# Fitting a nanobody to a Lactococcus DUF2513 protein

An exposed β-strand poses a mixed chemical problem. Its backbone offers hydrogen bonds that water can already supply, while greasy and charged side chains sit close together around it. A binder has to compensate for whatever water it displaces. Here such a site belongs to a DUF2513 domain-containing protein from Lactococcus, and the binder is a nanobody. All structures and outcomes below are computed, and none has been tested experimentally.

Target sequence: MELTHNCALDIMLYLETNLKLNGNIDSVKLVKALNRYSETYVLYNISQLLNSGYISALALETLASTAYIITDITPAGHAYINDH

Starting nanobody: EVQLLESGGGEVQPGGSLRLSCAASGFTFSSYIMSWYRQAPGKQREWVSTILSDGTTFYAESVKGRFTISRDNAKNTLYLQMSSLRAEDTAVYYCAKAESIRISLNLRRLAIDYWGQGTLVTVKP

Modelled complex:
Amino acid sequence: MELTHNCALDIMLYLETNLKLNGNIDSVKLVKALNRYSETYVLYNISQLLNSGYISALALETLASTAYIITDITPAGHAYINDH
Amino acid sequence: EVQLLESGGGEVQPGGSLRLSCAASGFTFSSYIMSWYRQAPGKQREWVSTILSDGTTFYAESVKGRFTISRDNAKNTLYLQMSSLRAEDTAVYYCAKAESIRISLNLRRLAIDYWGQGTLVTVKP
């Protein structure tokens, strides 16, 4: 059996399902929900989506950790979901 | 000179409440995003809550419904009201100042540029 994943797409689908209007989803919740991926890989993919303009988020960085507070999926992010 | 001075920590029973304060000076407090972080013994420092300059608030899932972040811009003070405290809330709590970010940006990264000294919260059975 073969299992194929796209972590970025899984993040976006989770956000599409769970992010309410004027709500937010923090990265700790995402890491727990997507526990088939490592924490580091999920956080990397969140940063990739943010830098690519697919999500709106606040990234709070320290020397030891980063927290992301995801507030919206952008129009480009919705198009990304629709094309995959 | 930026200073962040936390207070209000102490020992409390499970289910109890504490209110932490962070007295800020050396910058225009009302312009900045402020956060609380915590560090339990042997663990990495973790994000707890953030308040934007316009008063919008965010919480880590582990504290939602139990903790309330607030700010008093007239007093240059950040607060964390903690209730329904649990053993896993035991940690040193840090006040943190981020760089100034206007809420209108869709994409942003914030660095924490100043930390307080921390105040210890101990929840004992």

Numbering is sequential along each chain and follows no antibody scheme. Each round makes one substitution in the running best, initially the starting nanobody.

## Round 1: p.Phe58Leu

How does p.Phe58Leu, in the binder's CDR2 loop, affect the thermodynamic favourability of binding?

Prediction: It goes down.

Phenylalanine rests against target Asn24, Leu58, Ile69 and Thr71. The leucine variant cannot be placed reliably, so its contacts are unknown, but a smaller side chain may cover this patch poorly. Phenylalanine stays.

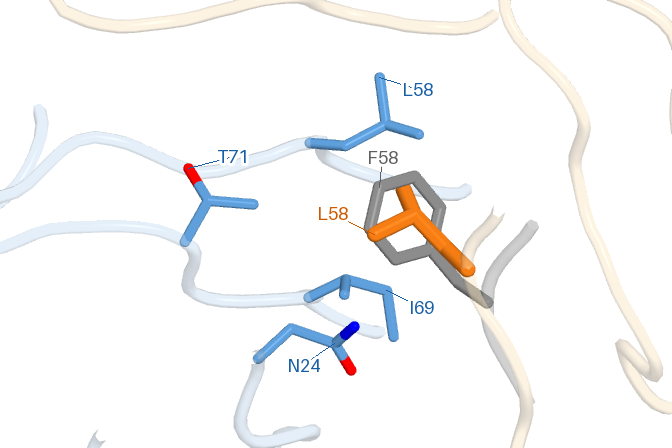
The p.Phe58Leu site, with the old side chain gray, the new one orange, and target Asn24, Leu58, Ile69 and Thr71 blue. Dashes in these pictures mark polar contacts in a single prediction; the text goes by what most predictions agree on, which may be fewer bonds.

## Round 2: p.Arg108Ile

Is p.Arg108Ile, in CDR3, likely to make the binder stickier?

Prediction: Yes, likely stickier.

Isoleucine keeps arginine's contact with target Leu58 and adds backbone hydrogen bonds to target Ala57 and Ala59, although some contacts elsewhere lapse. Side chains branched at the β-carbon favour an extended backbone, which may help the loop pair with the target strand. This becomes the running best.

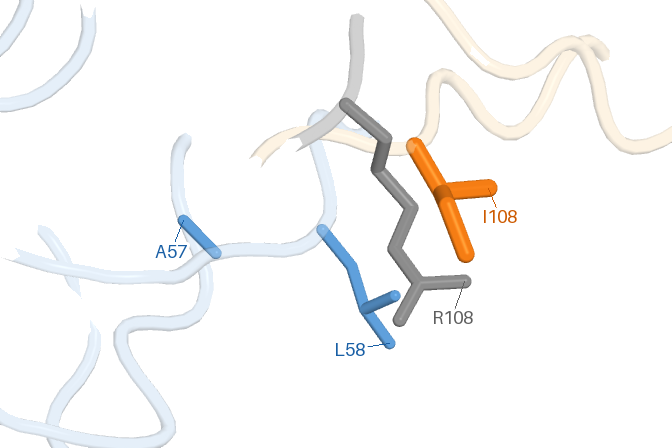
The p.Arg108Ile site with target Ala57 and Leu58.

## Round 3: p.Ile108Pro

Is the p.Ile108Pro variant a weaker or stronger partner?

Prediction: Much weaker, it appears.

Isoleucine pairs with target Ala57 and Ala59, whereas proline yields no dependable binding arrangement. Proline lacks an amide hydrogen and constrains the backbone, so it probably disrupts that pairing. Isoleucine stays.

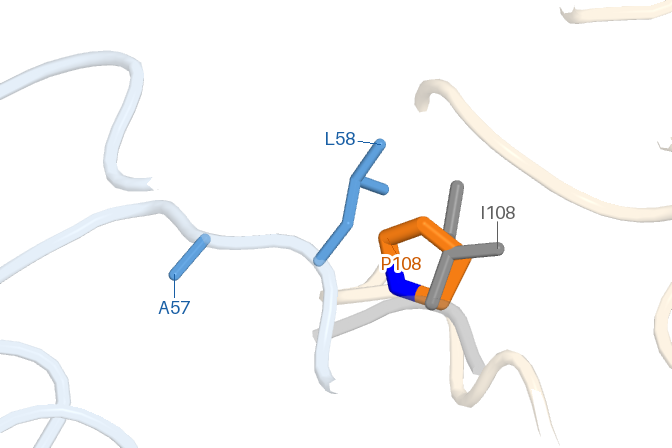
The p.Ile108Pro site with target Ala57 and Leu58.

## Round 4: p.Tyr59Ile

Does the nanobody bind better with p.Tyr59Ile in CDR2?

Prediction: No, about the same.

Tyrosine's backbone hydrogen-bonds to target Asn24, which isoleucine only grazes. That bond seems dispensable, but with no gain, tyrosine stays.

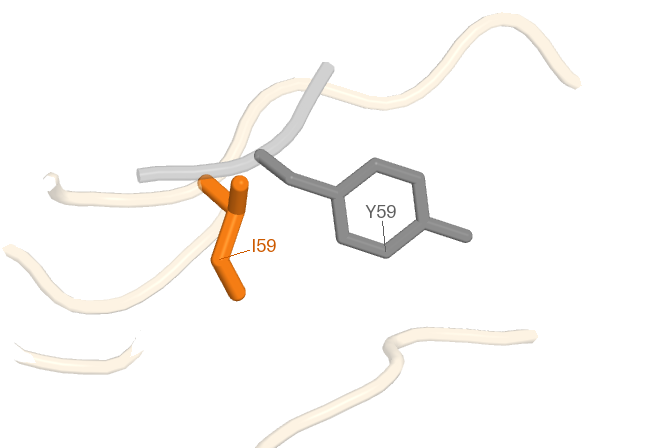
The p.Tyr59Ile site, with no target residue near enough to draw.

## Round 5: p.Leu110Val

What does p.Leu110Val, in CDR3, do to the favourability of binding?

Prediction: It goes up.

Like leucine, valine touches target Leu58 and Leu60 and pairs with the backbone of target Ala59 and Glu61. Binder Tyr37 and Trp115 now meet target Thr62, and binder Ile112 regains a backbone bond to target Glu61. The compact, β-branched valine may let its neighbours settle closer. This becomes the running best.

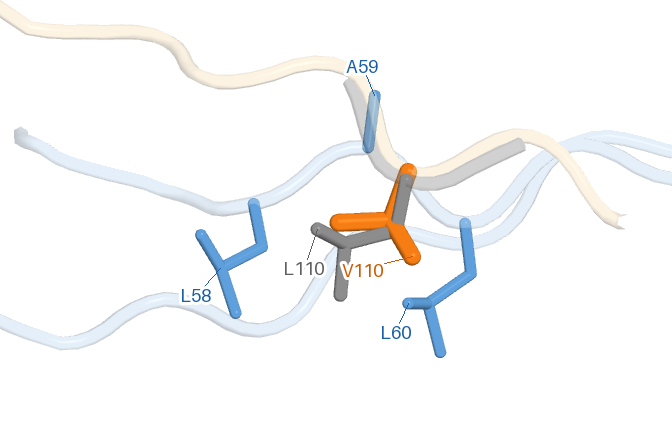
The p.Leu110Val site with target Leu58, Ala59 and Leu60.

## Round 6: p.Val110Arg

Is p.Val110Arg likely to make the binder stickier?

Prediction: No, likely far less sticky.

The backbone bonds survive, but packing against target Leu58 and Leu60 disappears. A long, charged side chain presumably suits these greasy residues poorly, despite contacts gained elsewhere. Valine stays.

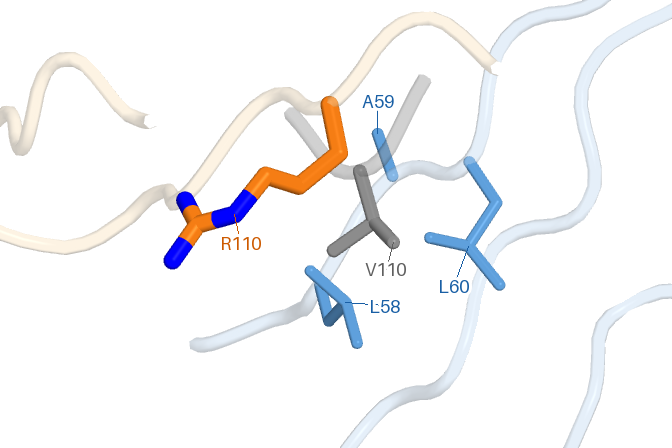
The p.Val110Arg site with target Leu58, Ala59 and Leu60.

## Round 7: p.Asn106Gly

Does p.Asn106Gly, in CDR3, make a weaker or stronger partner?

Prediction: Weaker, it appears.

Glycine keeps the backbone bond to target Ala57 but gives up asparagine's contacts with target Ile55 and Ser56. Lost packing and added flexibility could each contribute. Asparagine stays.

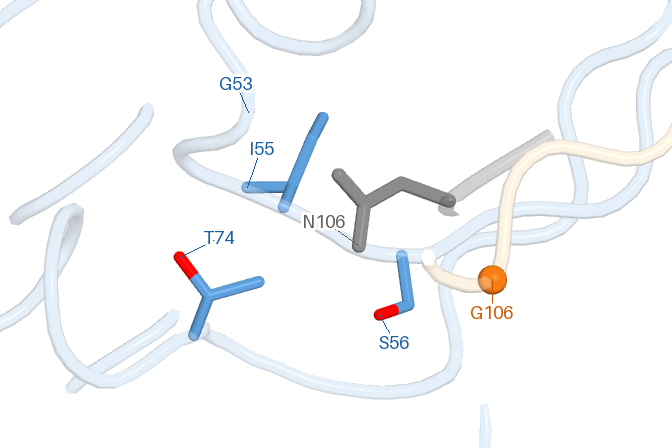
The p.Asn106Gly site with target Gly53, Ile55, Ser56 and Thr74.

## Round 8: p.Ile108Trp

Does the nanobody bind better with p.Ile108Trp?

Prediction: No, worse.

Tryptophan still bonds to target Ala57 and Ala59 and lies against target Leu58, so the contacts do not explain the drop. Its bulk or lack of β-branching may matter. Isoleucine stays.

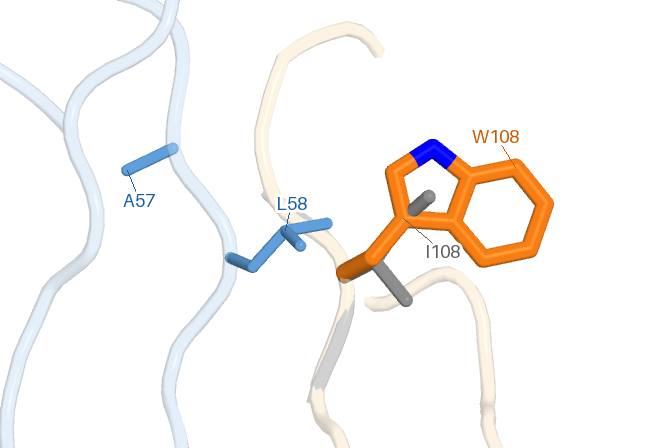
The p.Ile108Trp site with target Ala57 and Leu58.

## Round 9: p.Ala111Tyr

How does p.Ala111Tyr, in CDR3, affect the favourability of binding?

Prediction: It is essentially unaffected.

Alanine just brushes target Glu61, while tyrosine leans against it. Extra contact with a flexible, charged side chain apparently adds little. Alanine stays.

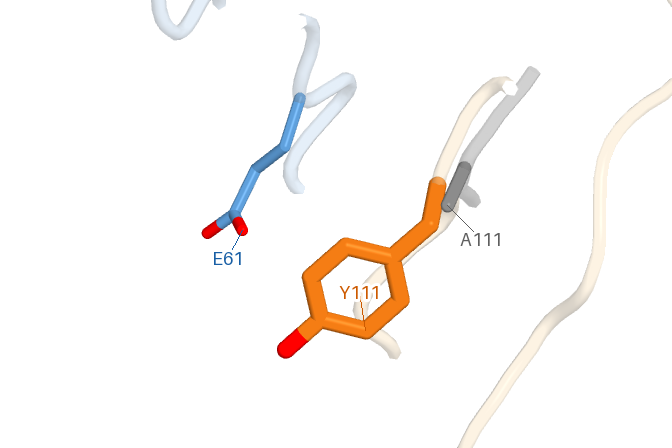
The p.Ala111Tyr site with target Glu61.

## Round 10: p.Ile112Met

Is p.Ile112Met, in CDR3, likely to make the binder stickier?

Prediction: No, likely unchanged.

Methionine preserves the backbone bond to target Glu61, though binder Val110 loses touch with target Leu58. Either hydrophobic side chain seems adequate. Isoleucine stays.

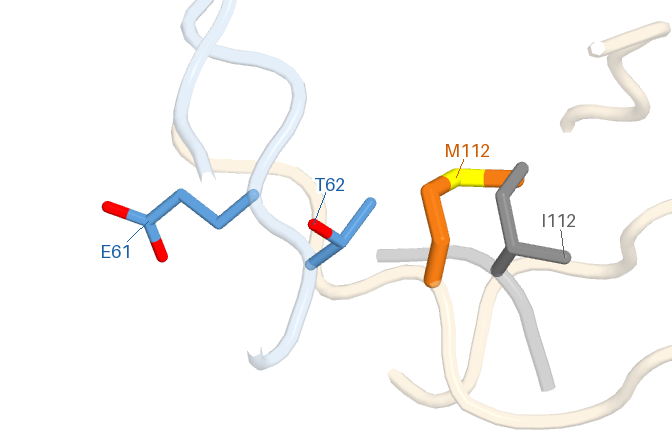
The p.Ile112Met site with target Glu61 and Thr62.

## Round 11: p.Asn106Trp

Is the p.Asn106Trp variant a weaker or stronger partner?

Prediction: Apparently neither.

Tryptophan retains the contacts with target Ser56 and Ala57 and trades target Ile55 for Gly53 and Thr74. Alongside the glycine result, this suggests that having a side chain to pack matters more than its size. Asparagine stays.

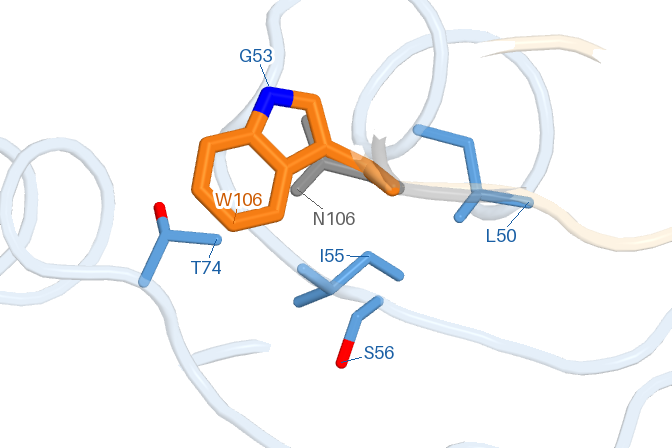
The p.Asn106Trp site with target Leu50, Gly53, Ile55, Ser56 and Thr74.

## Round 12: p.Ile112Asp

Does the nanobody bind better with p.Ile112Asp?

Prediction: No, far worse.

The backbone bond to target Glu61 vanishes, and binder Trp115 parts from target Thr62. Unlike isoleucine or methionine, aspartate is negatively charged and may repel that glutamate. Isoleucine stays.

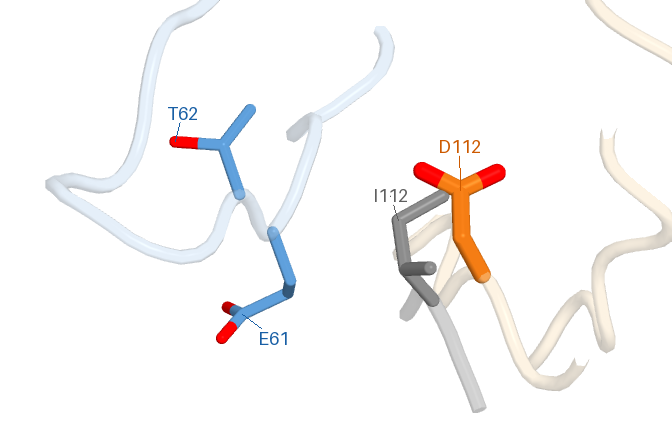
The p.Ile112Asp site with target Glu61 and Thr62.

## Round 13: p.Arg109Leu

What happens to the favourability of binding with p.Arg109Leu in CDR3?

Prediction: It goes down.

Arginine forms a salt bridge with target Glu61. Leucine touches target Ala59 and Glu61 but has no charge to offer, and binder Ile112 loses its backbone bond to that glutamate. Packing seems a poor replacement for the ion pair. Arginine stays.

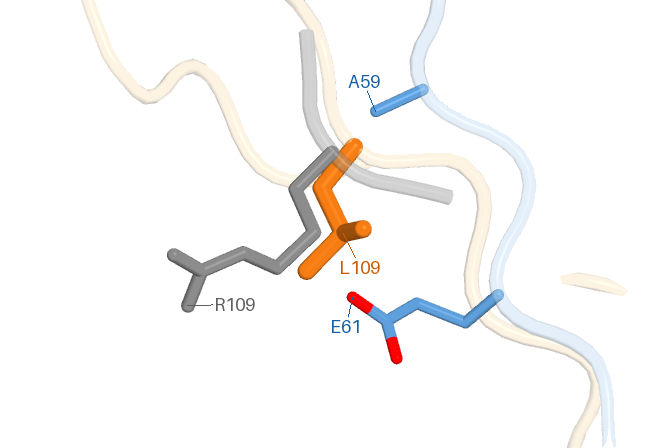
The p.Arg109Leu site with target Ala59 and Glu61.

## Round 14: p.Tyr59Gln

Is p.Tyr59Gln likely to make the binder stickier?

Prediction: Yes, likely stickier.

Glutamine drops the backbone bond to target Asn24 and only skims target Asp26. These contacts leave the gain unexplained, particularly as isoleucine sheds the same bond without benefit. This becomes the running best.

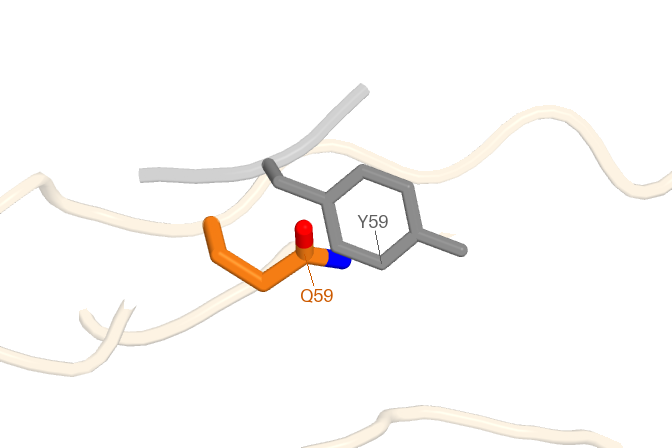
The p.Tyr59Gln site, with no target residue near enough to draw.

## Round 15: p.Val110Arg

With binder Gln59 in place, does p.Val110Arg make a weaker or stronger partner?

Prediction: Much weaker, it appears.

Arginine again keeps the backbone pairing but forfeits contact with target Leu58 and Leu60, reinforcing the inference that this position needs nonpolar packing. Valine stays.

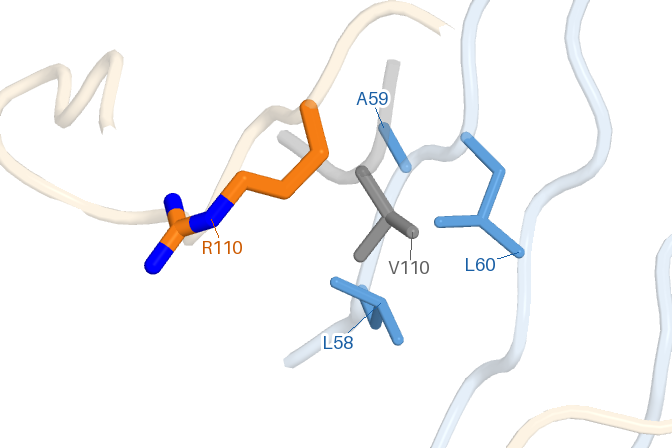
The p.Val110Arg site with target Leu58, Ala59 and Leu60.

## Round 16: p.Ser104Ile

Does the nanobody bind better with p.Ser104Ile in CDR3?

Prediction: No, far worse.

Neither residue touches the target consistently, and the shifts elsewhere offer no clear cause. The loop may need a small or polar residue here to hold its shape. Serine stays.

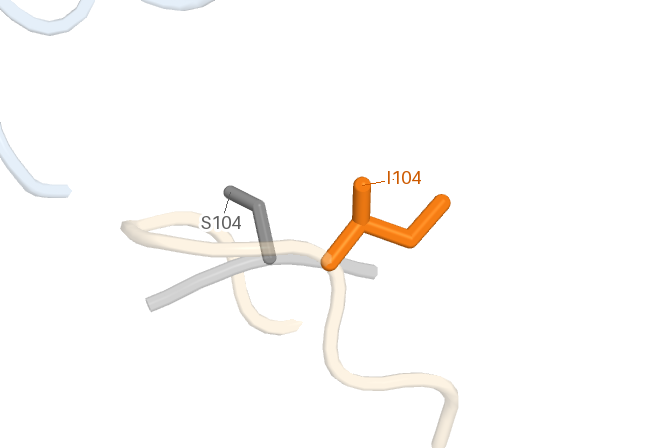
The p.Ser104Ile site, with no target residue near enough to draw.

## Round 17: p.Leu107Arg

How does p.Leu107Arg, in CDR3, affect the favourability of binding?

Prediction: It goes down sharply.

Leucine sits against Leu50 on a target helix. Arginine keeps that contact and adds a hydrogen bond to target Asn51, but partly burying its charge probably costs more than the bond repays. Leucine stays.

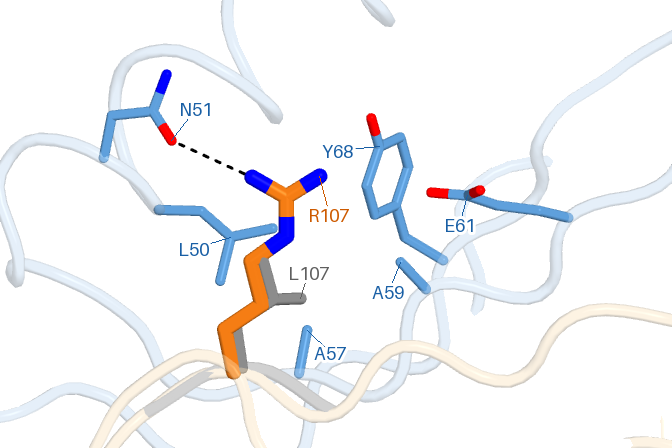
The p.Leu107Arg site with target Leu50, Asn51, Ala57, Ala59, Glu61 and Tyr68.

## The resulting design

The overall best carries p.Tyr59Gln, p.Arg108Ile and p.Leu110Val. It is predicted to bind far better than the starting nanobody, with a confidently modelled interface.

Final sequence: EVQLLESGGGEVQPGGSLRLSCAASGFTFSSYIMSWYRQAPGKQREWVSTILSDGTTFQAESVKGRFTISRDNAKNTLYLQMSSLRAEDTAVYYCAKAESIRISLNLIRVAIDYWGQGTLVTVKP

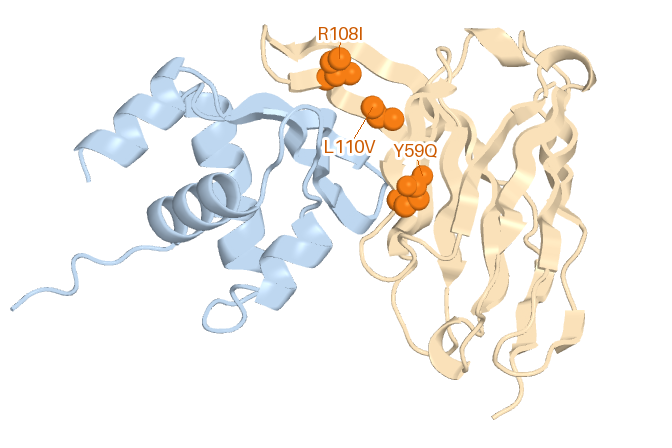
The whole final complex, with the target pale blue, the binder pale orange and side chains that differ from the start as orange spheres.

## What this target wants

The predictions favour a CDR3 that runs alongside the target strand, with binder positions 106, 108, 110 and 112 pairing with the backbone of target Ala57, Ala59 and Glu61. Hydrophobic, β-branched residues fare best at 108 and 110, over the strand's leucines. Position 106 accepts asparagine or tryptophan, and 112 accepts isoleucine or methionine.

Around this core, they favour binder Leu107 against target Leu50, binder Arg109 opposite target Glu61, and the aromatic binder Phe58 over target Asn24, Leu58 and Ile69. Binder Gln59 and Ser104 are preferred for unclear reasons. The binder's framework adds contacts through Tyr37, Trp47, Glu61 and Trp115, whose alternatives are untested.

The largest predicted penalties in the binder come from proline at 108, arginine at 107 or 110, aspartate at 112 and isoleucine at 104. Leucine at 58 or 109, glycine at 106 and tryptophan at 108 are also disfavoured.